User: The target is V-type ATP synthase subunit F, from Bacteria candidate phyla: MRIGILGDNKSVLAFGALGVETFGVSGQNELLEAIQKIKAMDFVILLITEDIAQNYEQTIRDLFQETLPACLVIPGVNKDSSKAKEGLKKILERALGSENFIN

The starting nanobody, numbered sequentially like the target, is: EVQLVESGGGLVQPGGSLTLSCAASGFSLRFYIMAWYRQAPGKKRELVAGINQMGRTKYADSVKGRFTISRDNAKNSVYLQMNSLRAEDTAVYYCAALYVLVSDDDDVGYWGQGTLVTVSS

Backbone model:
Amino acid sequence: MRIGILGDNKSVLAFGALGVETFGVSGQNELLEAIQKIKAMDFVILLITEDIAQNYEQTIRDLFQETLPACLVIPGVNKDSSKAKEGLKKILERALGSENFIN
Amino acid sequence: EVQLVESGGGLVQPGGSLTLSCAASGFSLRFYIMAWYRQAPGKKRELVAGINQMGRTKYADSVKGRFTISRDNAKNSVYLQMNSLRAEDTAVYYCAALYVLVSDDDDVGYWGQGTLVTVSS
């Protein structure tokens, strides 16, 4: 399963140590470039930090046009970074099992 | 400002039906797993139904076959169709936007304020 993280630069740096592909953005131009890269790759799940998802919701929707990958919102590391890393590990573990969500 | 607002609760007889609605404002629910929880008086809040970004659903065993969760991303809304209602379904029902569907509340991003469903003869 290929999982990517799209988010603010602080969050993606902190989560990169977990072995998932990261796409850090700080503005619209970087977001557009990141989404084009993501569309060219075969991600199954794309995690998006909440601030990016909220601030650029329409742009993200327009570029993906409701195709795969599955987009899931996660909290960023703006709070306690060590606690956020522990939470992300749990989120990744549950995302890996989320294919059995239906039944 | 981010809000989830539930509606559609009320008094209904056993065997009856009700449709709950949840409207999101201030954010798009498209990227969230959406869920309905319920809490009866004196009981723990429990997951009733969940629906992921792709439309896949999950139900508590107690409601399978009677309740249906759905989402309409264009209307920024989630619904719970409740059929064959029983006295034990009486509870406050909460809409929730989740980061991940988990067994504990730590991964809920936003809660609604709730809508009361009373099943009584």
């Amino acid at each position: 399963m290929r999982i990517g993280i799209l988010g603010d630069n602080k969050s993606v740096l902190a989560f990169g140590a977990l072995g998932v592909e990261t796409f850090g953005v700080s503005g619209q131009n970087e977001l557009l470039e990141a989404i084009q890269k993501i569309k060219a790759m075969d991600f199954v799940i794309l995690l998006i930090t909440e601030d990016i998802a909220q601030n650029y919701e329409q742009t993200i929707r327009d570029l993906f046009q409701e195709t795969l990958p599955a987009c899931l919102v996660i909290p960023g590391v703006n709070k306690d970074s060590s606690k956020a890393k522990e939470g992300l590990k749990k989120i990744l573990e549950r995302a890996l099992g989320s294919e059995n969500f239906i039944n | 400002e981010v809000q989830l607002v539930e509606s559609g609760g009320g008094l209904v007889q056993p065997g009856g039906s009700l449709t709950l609605s949840c409207a999101a404002s201030g954010f798009s629910l498209r990227f969230y797993i959406m869920a309905w929880y319920r809490q009866a008086p004196g009981k723990k809040r429990e997951l009733v139904a969940g629906i992921n970004q792709m439309g896949r659903t999950k139900y508590a065993d107690s409601v399978k076959g009677r309740f249906t969760i759905s989402r309409d991303n264009a209307k920024n809304s989630v619904y719970l169709q409740m059929n064959s209602l029983r006295a034990e379904d009486t509870a406050v029902y909460y809409c929730a936007a989740l980061y991940v569907l988990v067994s504990d509340d730590d991964d809920v991003g936003y809660w609604g304020q709730g809508t009361l469903v009373t099943v009584s003869s």

Advisor: Every structure here is predicted, and every binding outcome is inferred from those models rather than measured.

User: What does R30->F do in the binder's CDR1?

Advisor: Predicted affinity is higher, so this design becomes the reference. R30 forms a salt bridge with target E66, but also lies against the positively charged target R61. F30 gives up the bridge and rests on target R61 and L68. Replacing charge repulsion with aromatic packing probably outweighs that loss.

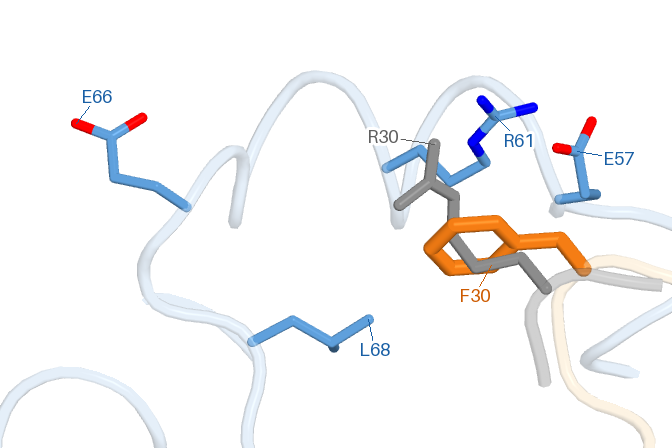
R30->F, with the old side chain gray, the new one orange and target E57, R61, E66 and L68 blue. These views use one predicted model apiece and draw its polar contacts as dashes; the discussion ignores those that don't recur across predictions.

User: What about V100->I in CDR3?

Advisor: Predicted affinity is about the same, and the reference keeps valine. V100 touches target R94, and isoleucine also reaches target I91, without evident benefit.

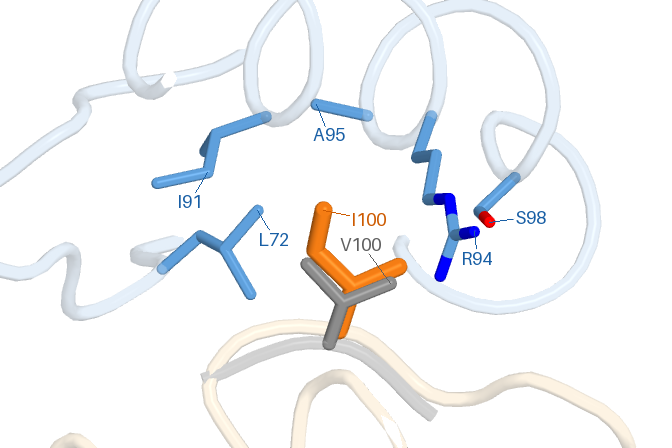
V100->I beside target L72, I91, R94, A95 and S98.

User: How does F31->L in CDR1 fare?

Advisor: It lowers predicted affinity, so F31 stays. The ring contacts target I48, A53, E57, I60, C71 and V73, while leucine retains only A53 and seems to fit this mostly hydrophobic patch less well. Binder I33 and Q53 also lose their respective contacts with target L72 and C71, and binder R56 loses a hydrogen bond to the backbone of target N100.

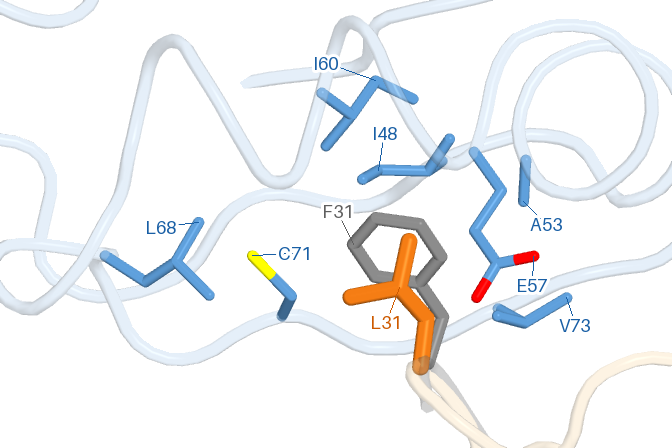
F31->L among target I48, A53, E57, I60, L68, C71 and V73.

User: And F30->G in the same loop?

Advisor: Predicted affinity is lower, and the substitution is dropped. Glycine makes a backbone hydrogen bond to target R61, but has no side chain to replace the ring's packing against target R61 and L68, which is the likely cost. Binder F31 gains contact with R61, while binder I33 loses target L72.

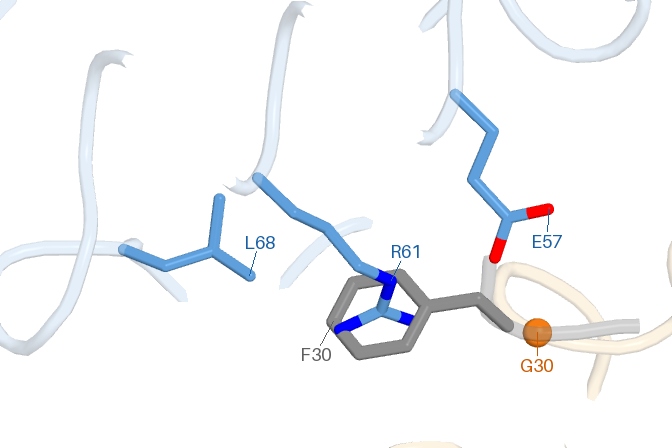
F30->G near target E57, R61 and L68.

User: What happens with T57->I in CDR2?

Advisor: This step leaves predicted affinity essentially unchanged, so T57 remains. Both side chains only graze target F101, giving a more hydrophobic one little to work with.

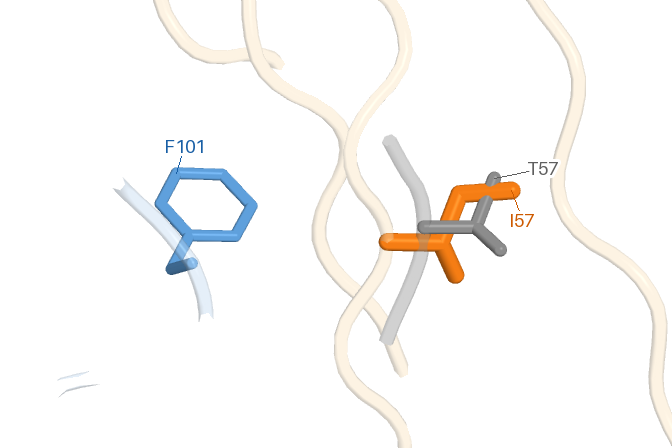
T57->I with target F101.

User: And I51->V, also in CDR2?

Advisor: Predicted affinity holds level, and the reference stands. Isoleucine and the smaller valine both sit at the fringe of target F101.

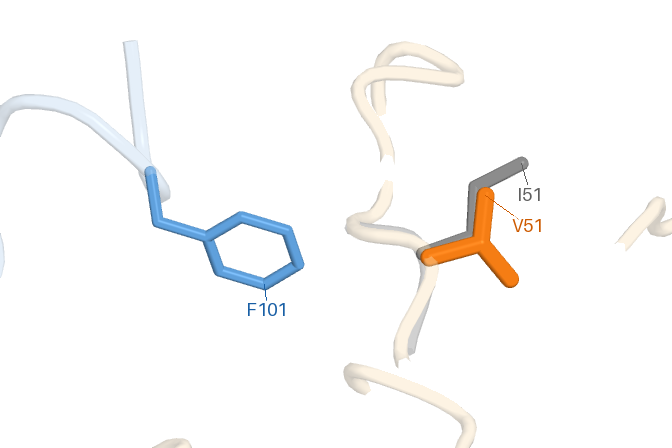
I51->V with target F101.

User: What does F30->D do in CDR1?

Advisor: It gives lower predicted affinity, so F30 is kept. The variant cannot be placed reliably on the target, leaving its contacts unknown. Aspartate might seem a natural partner for target R61, but the result suggests that opposite charge does not replace a ring lying against target R61 and L68.

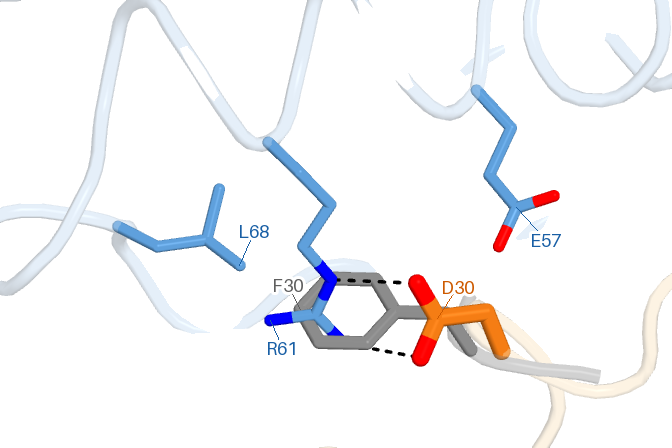
F30->D with target E57, R61 and L68.

User: How about V100->L in CDR3?

Advisor: There is little change in predicted affinity, and valine stays. Leucine trades contact with target R94 for target L72 and I91, and binder V102 loses R94 too. The gains and losses may cancel.

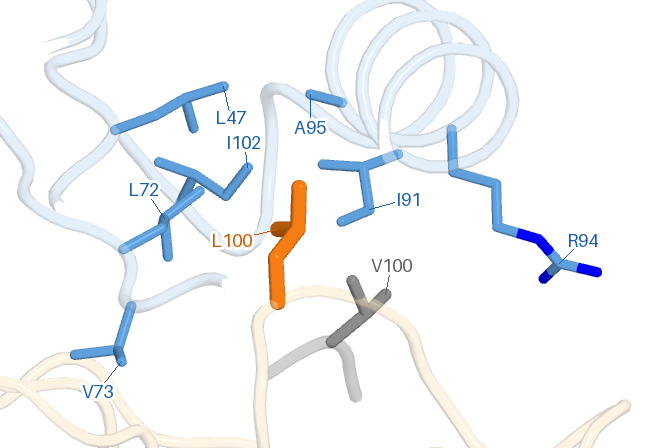
V100->L among target L47, L72, V73, I91, R94, A95 and I102.

User: What comes of M54->R in CDR2?

Advisor: Predicted affinity is higher, and R54 joins F30 in the reference. Methionine only brushes target L68, whereas arginine lies against target P69 and A70. No salt bridge appears, so the benefit may come from the reach of the longer side chain.

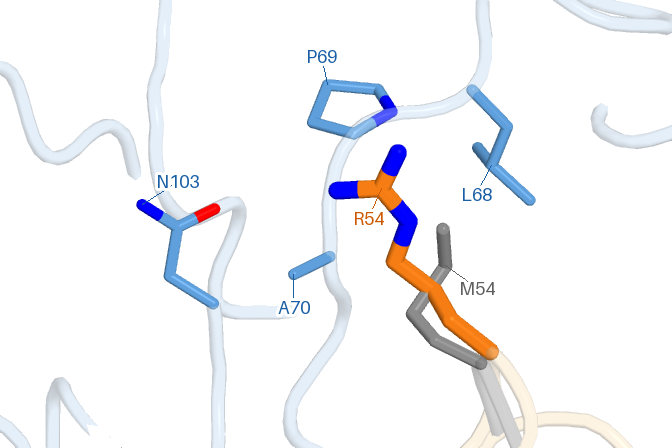
M54->R beside target L68, P69, A70 and N103.

User: And F30->L in CDR1?

Advisor: Predicted affinity is far lower, so the reference retains F30. Leucine keeps target R61 but exchanges target L68 for E57, while binder F31 gains a backbone hydrogen bond with target V73. Phenylalanine has now outperformed arginine, glycine, aspartate and leucine, suggesting that its broad, flat ring matters beyond hydrophobicity alone. The contacts do not explain why this drop is so large.

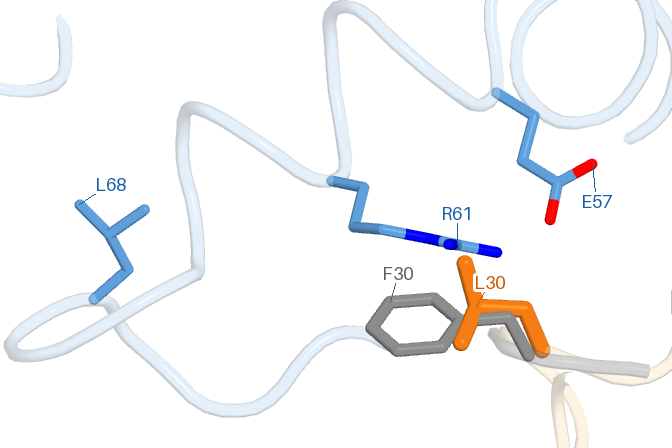
F30->L near target E57, R61 and L68.

User: What about F30->P/F31->W/I51->L/L101->N, spanning all three CDRs?

Advisor: Together they make predicted affinity much lower, and none is carried forward. P30 gives up the ring's packing and merely skims target E57 and R61. W31 keeps the contacts of F31, adding target V73 and a hydrogen bond to the backbone of target A53. L51, like isoleucine, hardly reaches target F101. Binder L101 rests on that same ring, but the polar N101 finds no stable partner.

Binder I33 also loses target L72, and binder R56 loses a hydrogen bond to the backbone of target N103. Lost packing at binder positions 30 and 101 is a plausible cause, but this step isolates no single substitution.

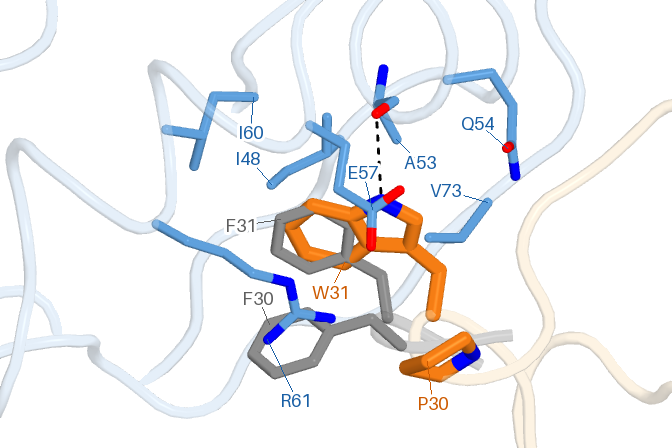
F30->P/F31->W among target I48, A53, Q54, E57, I60, R61 and V73.

User: What about S28->A/F31->I/V100->I/V102->G, in CDR1 and CDR3?

Advisor: Predicted affinity is higher, and all four enter the reference. A28 loses serine's hydrogen bonds with target Q54 and E57. I31 keeps target A53 and exchanges I48, E57, I60 and C71 for F64 and V73. I100 touches target I91 and R94, as valine does in the preceding reference, and G102 gives up most contact with R94.

Their neighbours shift too. Binder F30 leaves target L68 for E57 and F64, and binder Y32 gains a hydrogen bond to target Q54. Binder I33 loses target L72, and binder N52 loses its hydrogen bond to the backbone of target I102. Repacking CDR1 around the hydrophobic target F64 may outweigh the losses, though no substitution can take the credit alone.

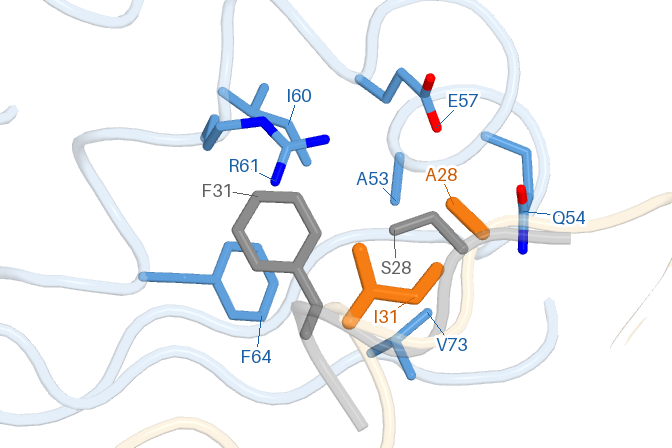
S28->A/F31->I among target A53, Q54, E57, I60, R61, F64 and V73.

User: What does D105->E do in CDR3?

Advisor: Predicted affinity is much the same, so D105 stays. Neither acidic side chain makes a lasting contact with the target.

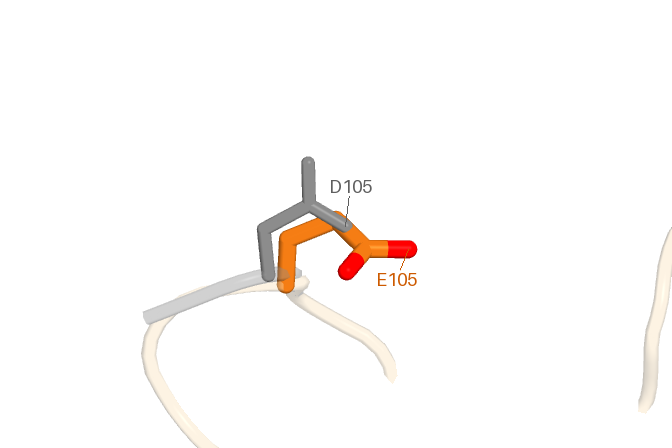
D105->E, with no target residue close enough to draw.

User: And Q53->A in CDR2?

Advisor: It makes no clear difference to predicted affinity and is not kept. Both residues touch target F64, suggesting that glutamine's amide adds little.

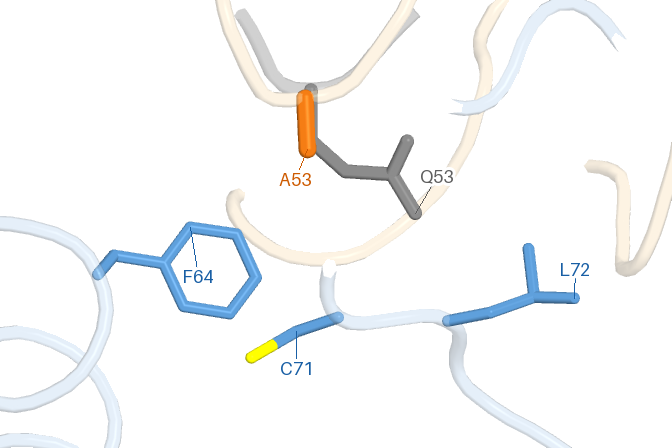
Q53->A beside target F64, C71 and L72.

User: How does S103->E in CDR3 fare?

Advisor: Predicted affinity stays near that of the reference, which keeps serine. Neither residue engages the target steadily. Binder N52 gains a hydrogen bond to the backbone of target I102, and binder R54 reaches target N103, with no apparent advantage.

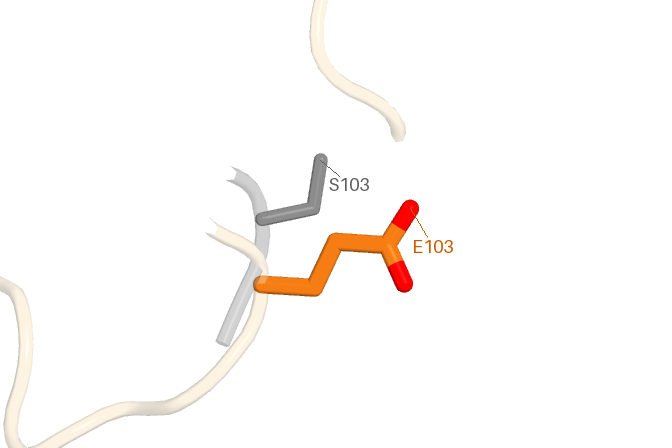
S103->E, with no target residue near enough to show.

User: And I51->T in CDR2?

Advisor: Again predicted affinity is similar, and I51 remains. Either side chain only brushes target F101. The bond from binder N52 to the backbone of target I102 appears here too, without improving the outcome.

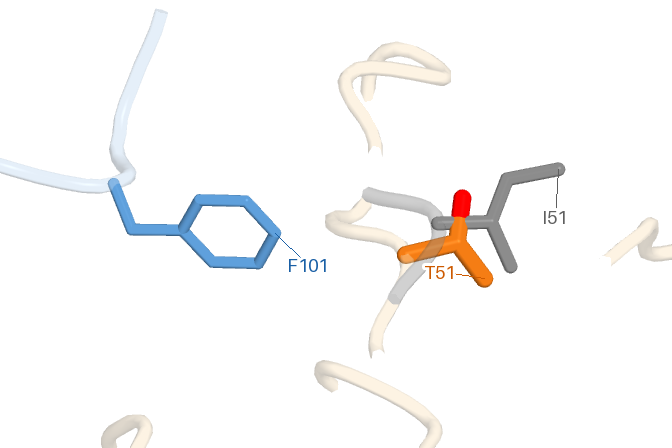
I51->T with target F101.

User: Which design is best overall?

Advisor: It carries S28->A/R30->F/F31->I/M54->R/V100->I/V102->G, with far higher predicted affinity than the start and a confidently modelled interface: EVQLVESGGGLVQPGGSLTLSCAASGFALFIYIMAWYRQAPGKKRELVAGINQRGRTKYADSVKGRFTISRDNAKNSVYLQMNSLRAEDTAVYYCAALYILGSDDDDVGYWGQGTLVTVSS

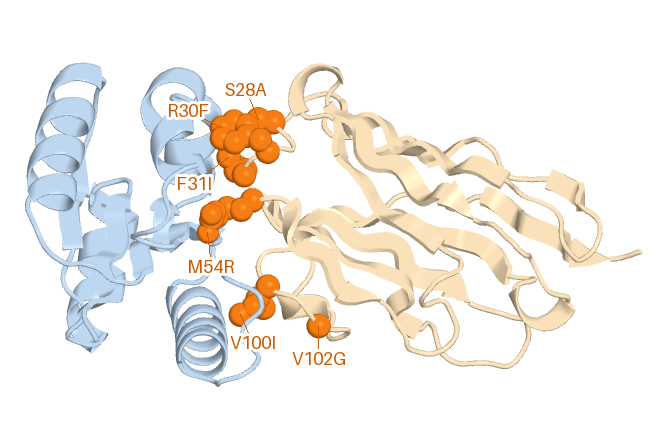
The final complex, with the target pale blue, the binder pale orange and side chains that differ from the start as orange spheres.

User: What does this target want from a binder?

Advisor: The predictions favor phenylalanine at binder position 30, against target E57, I60, R61 and F64, and arginine at 54, which ends up against target T67. Position 31 meets a hydrophobic patch where fit seems to depend on context: isoleucine belongs to a favorable combination, while leucine alone lowers predicted affinity. Position 100, near target I91 and R94, accepts valine, isoleucine or leucine.

In the final model, binder Y32 and Y99 hydrogen-bond to target E50 and cover target V73. Binder I33, N52, R56, K58 and L101 surround target F101, and binder D104 and D107 form salt bridges with target K90. These look worth preserving, though none is tested alone.

The substitutions tried singly at binder positions 51, 53, 57, 103 and 105 offer little. Above all, the predictions favor keeping the ring at position 30 and avoiding small, charged or aliphatic replacements there.